# Tuning an antibody Fv against a Diadema protein

The target was a macrophage migration inhibitory factor homolog from Diadema.

Target sequence: MPTAIVTTNAPRDQFSPSFLPSTVRLISDLLDKPFKGIAVILRNDVAMDVYHAGDHVVWIRMIGVGDFADDKRNDEYVSKITQHVSEDTGIPCDLISVSLQDISPTQVGFVDGELALDRIRRRKVKKEEEEMRSSIIGPFL

Starting Fv, numbered sequentially along each chain: VH: QVQLQQPGSELVRPGASVKLSCKASGYYFDFQLIHWVKQRPGQGLEWIGNIYPLYEDTNYNEKFKRKATLTVDTSSNTAYMELSSLTSEDSAVYFCTVNRGDYWGQGTSVTVSS VL: DVVMTQTPLSLPVSLGDQASISCRSSQSLVSSSGFSNVHWYLQKPGQSPKLLIYKVSNRESGVPDRFSGSGSGTDFTLKISRVEAEDLGVYFCSQSNYQPTTFGGGTKLEIK

Modelled complex:
């Protein structure tokens, strides 16, 4: 369920061809998540107001469900993600910003999170079936 | 605070099955891999497998594929490991663990006794 | 499977000594992300393992500075700069670069 949204004014070719899958592997290693539970979104060529005209900057939002509660682990996550992007792109680390965001499991939304939505949908169907069985029994209670 | 609660011991007969539980609290159960580890005296630690509760996806160490079955009950935040066709080789302490070993259950000591 | 060969099997020490434990893997442990997922645990008698060092060199929260980890490729080392009584027990290394996760055979740190 972790989602990484990488937003940058840099062009796509500043990032290696393998950037998306390598970032998925990094997140899997950092958070102990299966690959199919991870989404990485690259938004390149975004118009951004930056302090130094001509600089390429990167803003990274990491969204997880309870993944960012430990401050010491969070320092590792920020450091490793920053280093990964810098090594891939050549963009200096001080032009890369990482925000970690925990959300509730009841507030999970993904642009391309079909697996998480399938799980939520499946749980809703199980609950509705249990409620229907209770409702059928309930008229006699 | 993450907690993983396991029963202290199980005494079982050869040839039977046992279902070990690991009740989780203090984190979002569905969204974290749960791993199971075996420890025999003098044999060290062996990884059995893991399960991702959200998808109920399992990965097994090939050594344990025919021995262990991992399941979850997401309504009670409980992971289970069933051990089948028990022999004396299955007498061990079995741990559940999450977050790459940051948090471990206390372990369940399984004794297979004739 | 990746074999983790841990040496020594037993390490008798006096309190205050430096201790060094080696773990060697049967193949290089570098993920596509450049990480070696080598971890170190201490297990005291009657307890579950406790994480000390993760990803080669990172101390887990609450682990004293006298513990350090190092290594790359196939060779990894845990060092204790001055052994204290609370450090006694069995140390395990592990790797999770390749499935299945595998553990070293353990090193018993004990008083001479």
């Amino acid at each position: 369920m972790p989602t990484a949204i990488v937003t940058t004014n840099a062009p796509r070719d500043q990032f290696s061809p393998s950037f998306l899958p390598s970032t998925v592997r990094l997140i899997s290693d950092l958070l102990d998540k299966p690959f199919k539970g991870i989404a990485v979104i690259l938004r390149n060529d975004v118009a951004m107001d930056v302090y130094h005209a001509g600089d390429h900057v990167v803003w990274i939002r990491m969204i997880g469900v309870g993944d960012f509660a430990d401050d010491k682990r969070n320092d590792e996550y920020v450091s490793k993600i920053t280093q990964h992007v810098s090594e891939d792109t050549g963009i200096p680390c001080d032009l890369i910003s990482v925000s970690l965001q925990d959300i509730s499991p009841t507030q999970v939304g993904f642009v391309d999170g079909e697996l998480a939505l399938d799980r939520i949908r499946r749980r809703k169907v199980k609950k509705e079936e249990e409620e229907m069985r209770s409702s059928i029994i309930g008229p006699f209670l | 605070q993450v907690q993983l609660q396991q029963p202290g011991s199980e005494l079982v007969r050869p040839g039977a099955s046992v279902k070990l539980s690991c009740k989780a609290s203090g984190y979002y159960f569905d969204f974290q891999l749960i791993h199971w580890v075996k420890q025999r005296p003098g044999q060290g630690l062996e990884w059995i497998g893991n399960i991702y509760p959200l998808y109920e996806d399992t990965n097994y160490n090939e050594k344990f594929k025919r021995k262990a079955t991992l399941t979850v009950d997401t309504s009670s935040n409980t992971a289970y490991m069933e051990l089948s066709s028990l022999t004396s080789e299955d007498s061990a302490v079995y741990f559940c663990t999450v977050n790459r070993g940051d948090y471990w259950g206390q372990g369940t000591s399984v004794t297979v006794s004739s | 499977d990746v074999v983790m060969t841990q040496t020594p099997l037993s390490l008798p020490v006096s309190l205050g000594d430096q201790a060094s434990i080696s773990c060697r893997s049967s193949q290089s442990l570098v993920s596509s992300s450049g990480f070696s997922n080598v971890h170190w645990y201490l297990q005291k008698p009657g307890q579950s393992p406790k994480l000390l060092i993760y990803k080669v060199s990172n101390r887990e929260s609450g682990v004293p500075d006298r513990f350090s980890g190092s290594g790359s490729g196939t060779d990894f080392t845990l060092k204790i700069s001055r052994v204290e009584a609370e450090d006694l027990g069995v140390y395990f290394c592990s790797q999770s670069n390749y499935q299945p996760t595998t553990f070293g055979g353990g090193t018993k740190l004990e008083i001479k």

All structures and binding outcomes here were predicted from computer models of the complex, not measured.

## VH P53Q, L54Y, D57A and VL F35I

This variant was predicted to diminish binding sharply. Look at CDR-H2: VH A57 gave up the salt bridge to target K36, VH Y54 reached target M1 and F110, and VH Q53, like the proline, held no lasting contact. In CDR-L1, VL I35 traded target L26, L30 and K80 for D29. The new contacts apparently could not repay the losses, and the starting Fv remained the parent sequence.

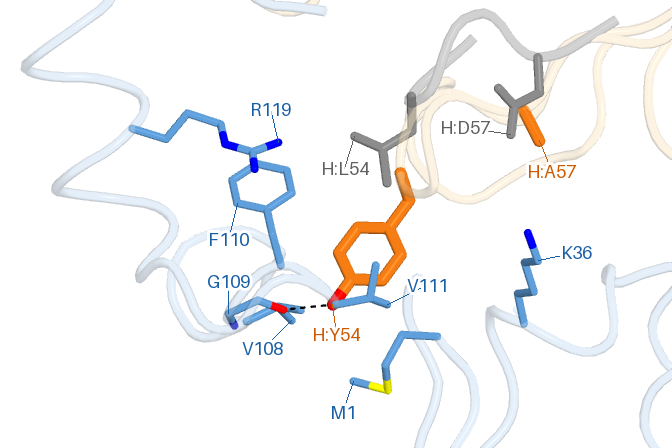
VH L54Y and D57A near target M1, K36 and F110, with old side chains gray, new ones orange and target residues blue. These views use one predicted model apiece and draw its polar contacts as dashes; the text counts only contacts that most of the models share.

## VL S31T and N97S

These changes brought a predicted gain. In CDR-L1, VL S31 had only grazed target D29, whereas threonine, with its extra methyl, packed against target R25. In CDR-L3, VL S97 made a backbone hydrogen bond to R25 that asparagine had lacked. Both loops now engaged one helix, which may explain the gain, and this became the parent sequence.

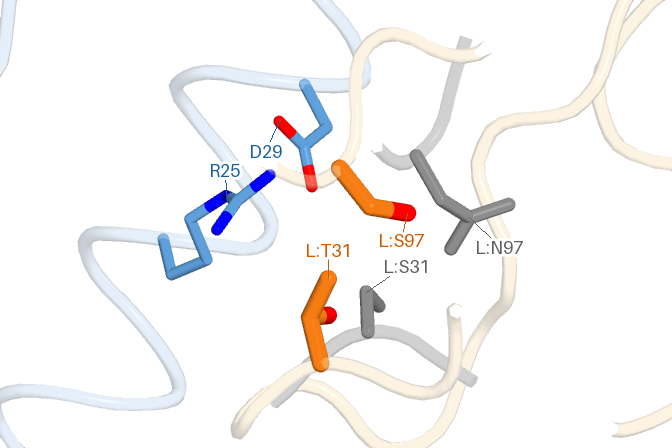
VL S31T and N97S beside target R25 and D29.

## VL V30L, F35I, N37K and T101Y

Here the score held about level. In CDR-L1, VL K37 replaced a hydrogen bond to target D29 with salt bridges to D29 and D32. Its neighbor VL I35 kept target L26 and added L30, but left K80 and Q83. VL positions 30 and 101 stayed uninvolved. Gains and losses perhaps canceled, and the parent sequence stood.

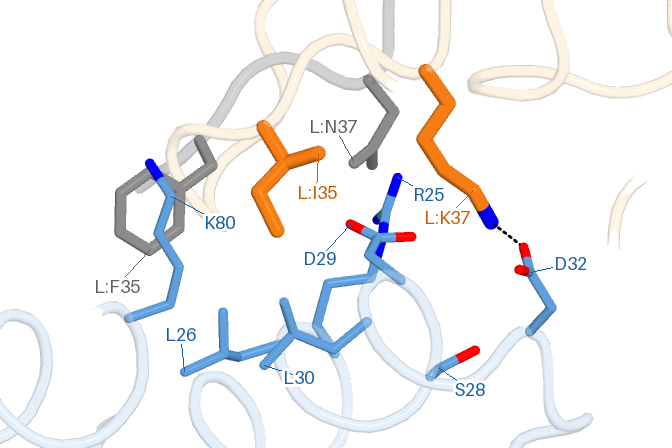
VL F35I and N37K among target L26, D29, L30 and D32.

## VH F31L and VL F35V

Shrinking these phenylalanines gave a predicted loss. In CDR-H1, VH L31 still met target K33 and V65, but exchanged P105 and A116 for F110. VL V35 merely brushed the surface its ring had covered. The smaller side chains probably filled these sites less well, and neither was kept.

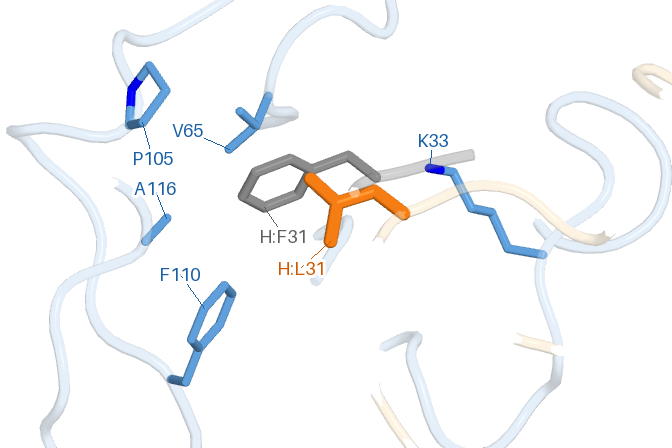
VH F31L with target K33, V65, P105, F110 and A116.

## VH F31I, L33I, L54V and R100L

This set was far inferior by the score and was dropped. The original residues, spread over all three VH CDRs, had contacted target V65, P34, F110 and D32, among others. The model could not place the variant reliably, so we have no new contacts to interpret.

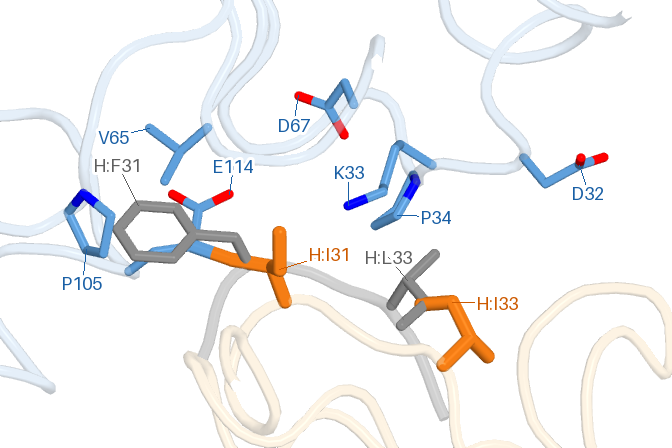
VH F31I and L33I near target D32, K33, P34 and V65.

## VH Q32L and R100N

A large predicted loss ruled out this pair. In CDR-H1, leucine could not reproduce the hydrogen bond from VH Q32 to target D67. In CDR-H3, VH N100 still touched target D32 but lost arginine's packing and backbone bond with L30, plausibly through shorter reach.

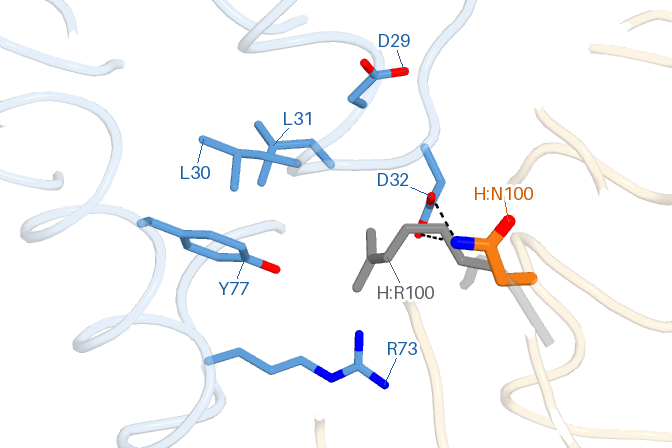
VH R100N beside target L30, D32 and R73.

## VH F31D, P53R, R100K and D102I

Binding was predicted to diminish greatly, so these changes were discarded. VH D31 formed a salt bridge with target K33, but abandoned the nonpolar patch and sat near the like-charged target D67. VH I102 reduced a salt bridge with target R73 to packing. VH K100 bonded to target D29's backbone instead of L30's, VH R53 found no partner, and the pose shifted.

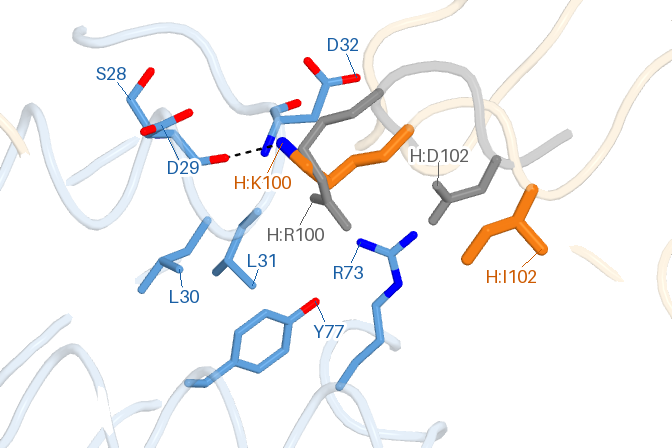
VH R100K and D102I near target D29, D32 and R73.

## VL S33L and E60S

Predicted binding was essentially unchanged, leaving the parent sequence in place. VL L33 still packed on target R25 and L26, without serine's backbone hydrogen bond to H84. In CDR-L2, VL S60 lost the salt bridge to target R73. The pose moved, and new VH contacts may have compensated.

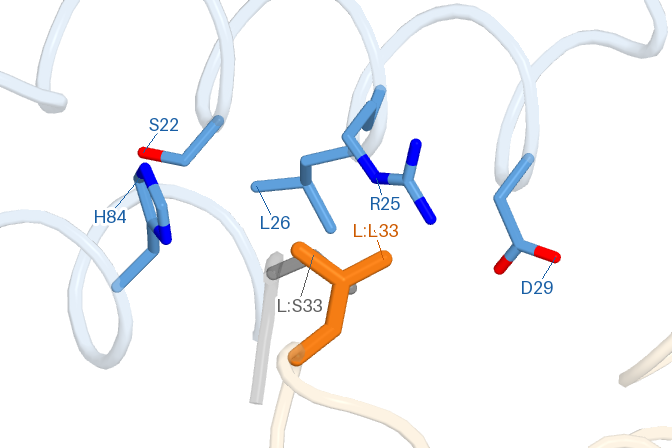
VL S33L beside target R25, L26 and H84.

## VL S96G and S97N

This CDR-L3 variant was inferior by the score and was set aside. Notice how little happened locally: VL G96 still skimmed target R25, and VL N97 kept the backbone bond to it. But CDR-L1 lost packing on target S22 and R25, suggesting an indirect effect between the loops.

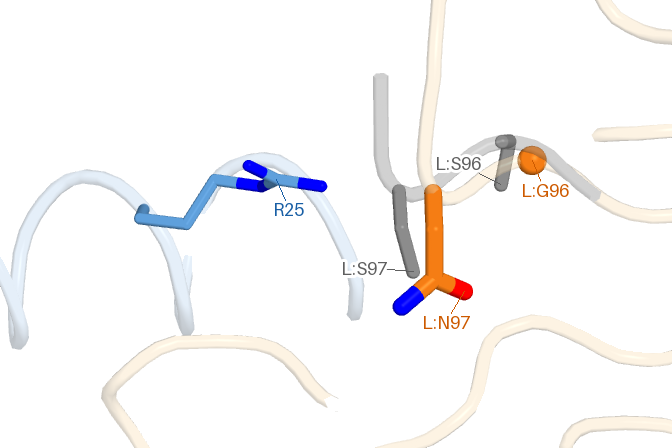
VL S96G and S97N next to target R25.

## VH Y52R and VL K55R

Two arginines produced a predicted loss and were not retained. VH R52 kept target P34 and added a bond to K36's backbone. In CDR-L2, VL R55 preserved the salt bridge to target E76. Yet the pose shifted, and VH L33 and H35 lost interactions with target D32, possibly the greater cost.

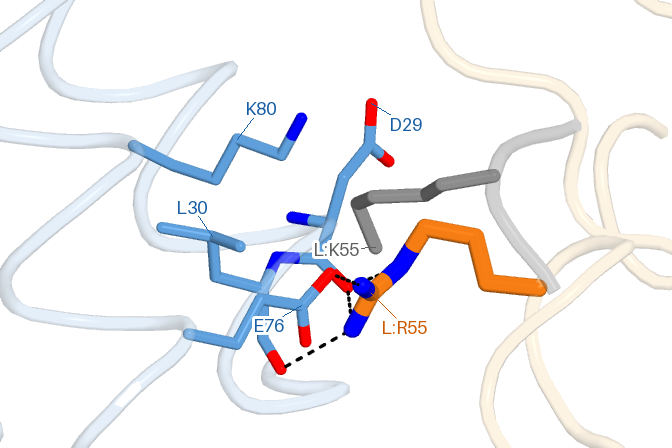
VL K55R with target D29, L30 and E76.

## VH Y28L and Y55R

Replacing these tyrosines was predicted to diminish binding steeply, and the parent sequence stayed. In CDR-H1, VH L28 held target V65 and P105 but lost G66. VH R55 left target K36, where tyrosine had packed. A ring can lie along a lysine's carbon chain, whereas arginine may be repelled.

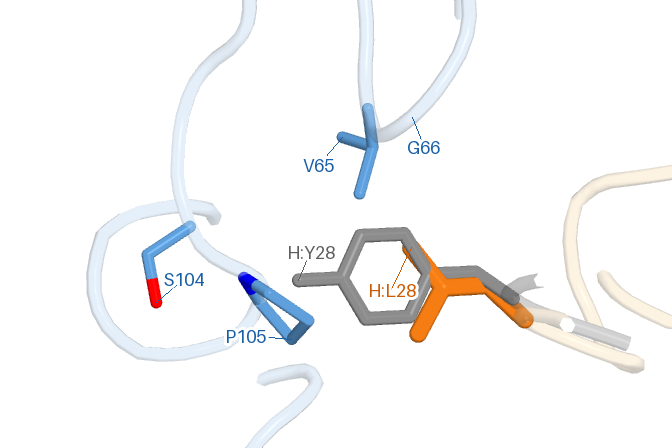
VH Y28L against target V65, G66 and P105.

## VH P53G, Y55V, R100F and VL F35Y

The result was a heavy predicted loss, with nothing carried forward. VH V55 lost target K36, and VH G53 contacted nothing steadily. VH F100 packed along target D29 through D32, but its ring could not donate arginine's hydrogen bond. VL Y35 swapped target Q83 for L30. We cannot separate these effects.

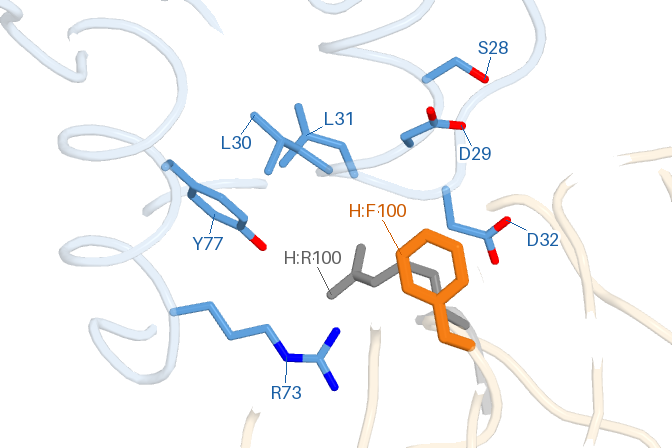
VH R100F along target D29, L30, L31 and D32.

## VH H35K and VL Y98W

By the score this pair was inferior, so it was left behind. VH K35 turned histidine's hydrogen bond and packing with target D32 into a salt bridge, while VL W98 barely reached target R25, like tyrosine before it. The pose shifted and VH D30 lost its salt bridge to target R123, perhaps outweighing the new one.

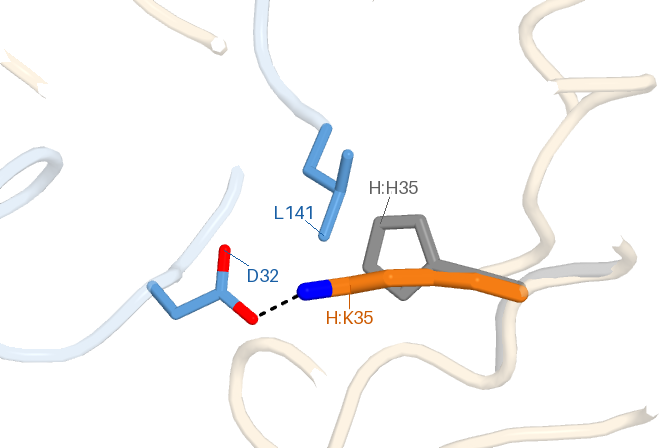
VH H35K near target D32, with the old binder laid onto the new pose.

## VL S33L and N37M

These CDR-L1 changes were predicted to boost binding and gave the new parent sequence. VL L33 added target S22 to its packing while losing the H84 bond. VL M37 packed on target D29 without asparagine's hydrogen bond. Because VL S33L had earlier appeared in a level variant, methionine is a tempting explanation, but it was never tested alone.

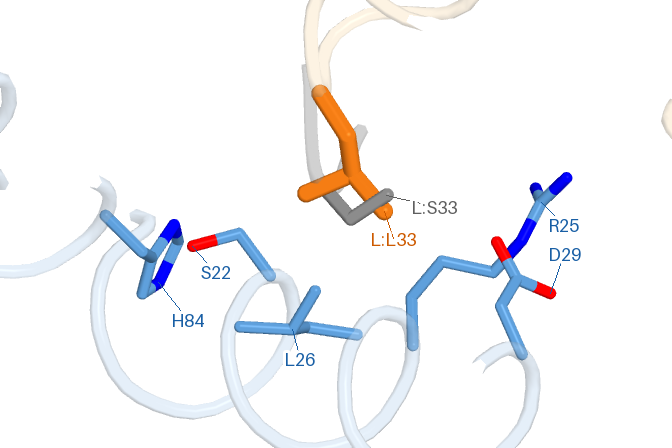
VL S33L beside target S22, R25, L26 and H84.

## VL L33S, Y54A, K55L and T101Y

This combination was superior by the score and became the parent sequence. VL S33 recovered its bond to target H84. In the framework, VL A54 withdrew from target R73, and VH N99 now hydrogen-bonded to that arginine, perhaps using the freed space. VL L55 packed on target K80, giving up a salt bridge to E76 but also removing a positive charge near R73. VL Y101 had no steady contact.

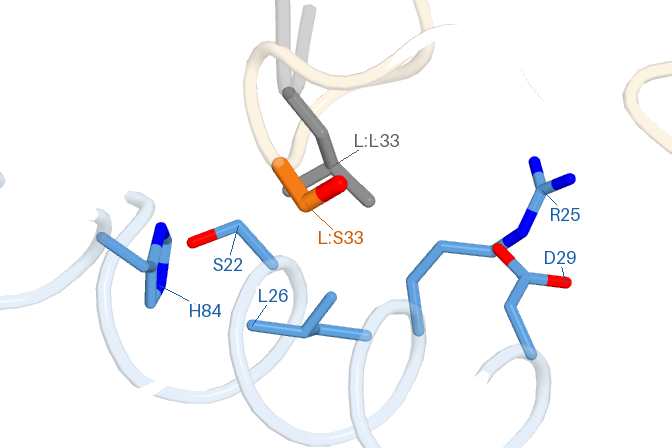
VL L33S beside target R25, L26 and H84.

## VL V30L, M37R, L55K and S97N

Despite new salt bridges, this variant was a large predicted loss and was rejected. VL R37 paired with target D32 and VL K55 with E76, while VL N97 lost target R25 and VL L30 stayed out of contact. The pose shifted, and VH L33 and H35 lost interactions with D32, possibly displaced by the incoming arginine.

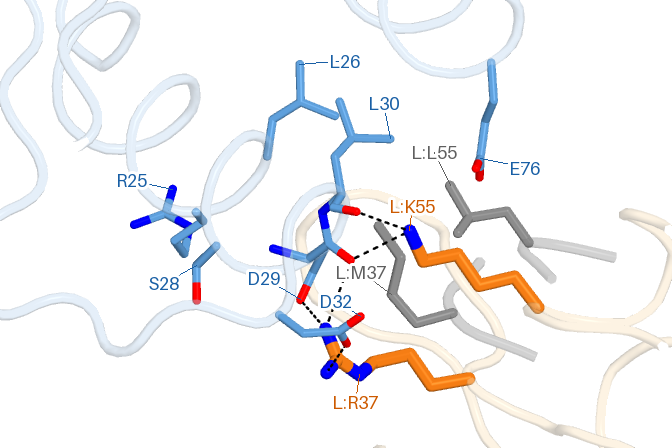
VL M37R and L55K near target D29, D32 and E76.

## VH Y28H, F31Y, R100Q and VL E60S

These changes were predicted to diminish binding and were not adopted. VH H28 lost target G66, and VH Y31 lost P105. VH Q100 hydrogen-bonded to target R73 but surrendered the salt bridge to E76, while VL S60 gave up its bridge to R73. Thinner packing and fewer charge pairs could both have contributed.

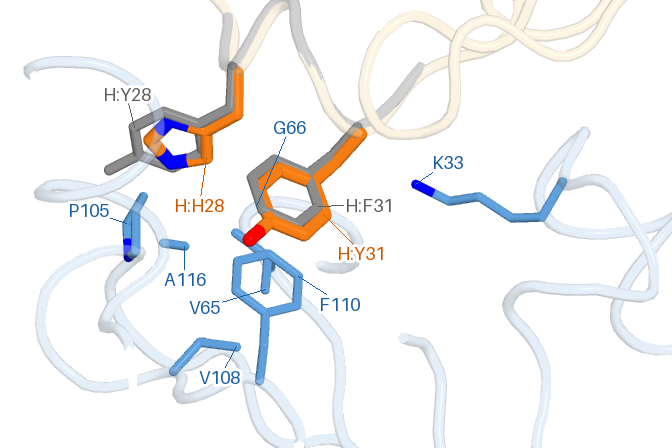
VH F31Y and Y28H near target V65, G66 and P105.

## The resulting Fv

The best design carried VL S31T, N37M, Y54A, K55L, N97S and T101Y, with VH unchanged. It was far superior to the start by the score, and its interface was modeled with confidence.

Final sequence: VH: QVQLQQPGSELVRPGASVKLSCKASGYYFDFQLIHWVKQRPGQGLEWIGNIYPLYEDTNYNEKFKRKATLTVDTSSNTAYMELSSLTSEDSAVYFCTVNRGDYWGQGTSVTVSS VL: DVVMTQTPLSLPVSLGDQASISCRSSQSLVTSSGFSMVHWYLQKPGQSPKLLIALVSNRESGVPDRFSGSGSGTDFTLKISRVEAEDLGVYFCSQSSYQPYTFGGGTKLEIK

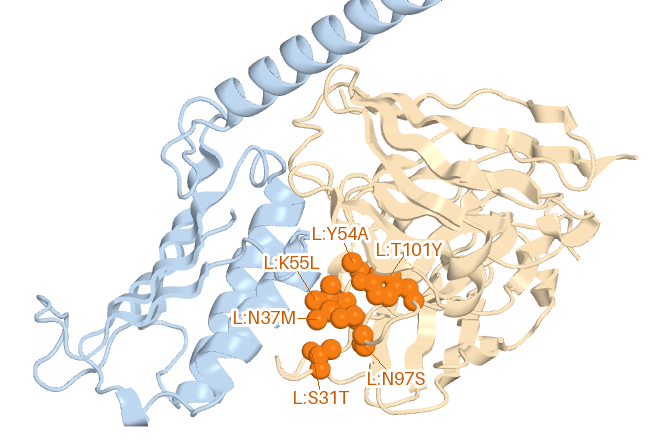
The final complex, with the target pale blue, the binder pale orange and side chains that differ from the start as orange spheres.

## What this target wants

Changes always came in groups, so these preferences are inferences. On VH, the predictions favored aromatic Y28 and F31 over target V65 and P105, and Y52 and Y55 against target P34 and K36. They favored VH L33, H35 and R100 around target D32, with the arginine also reaching E76. Acidic VH D30, D57 and D102 complemented target R123, K36 and R73.

On VL, the predictions favored small polar T31, S33 and S97 along the target's R25 and L26 helix, and F35 across target L26, K80 and Q83. Uncharged VL M37 and L55 suited target D29 and K80, with a small VL A54 leaving room near target R73.

The predictions argued against trimming the VH aromatics, replacing VH R100, or adding positive charge around target D32 at the expense of existing contacts. No variant that introduced a lysine or arginine gave a predicted gain, even when it formed a new salt bridge.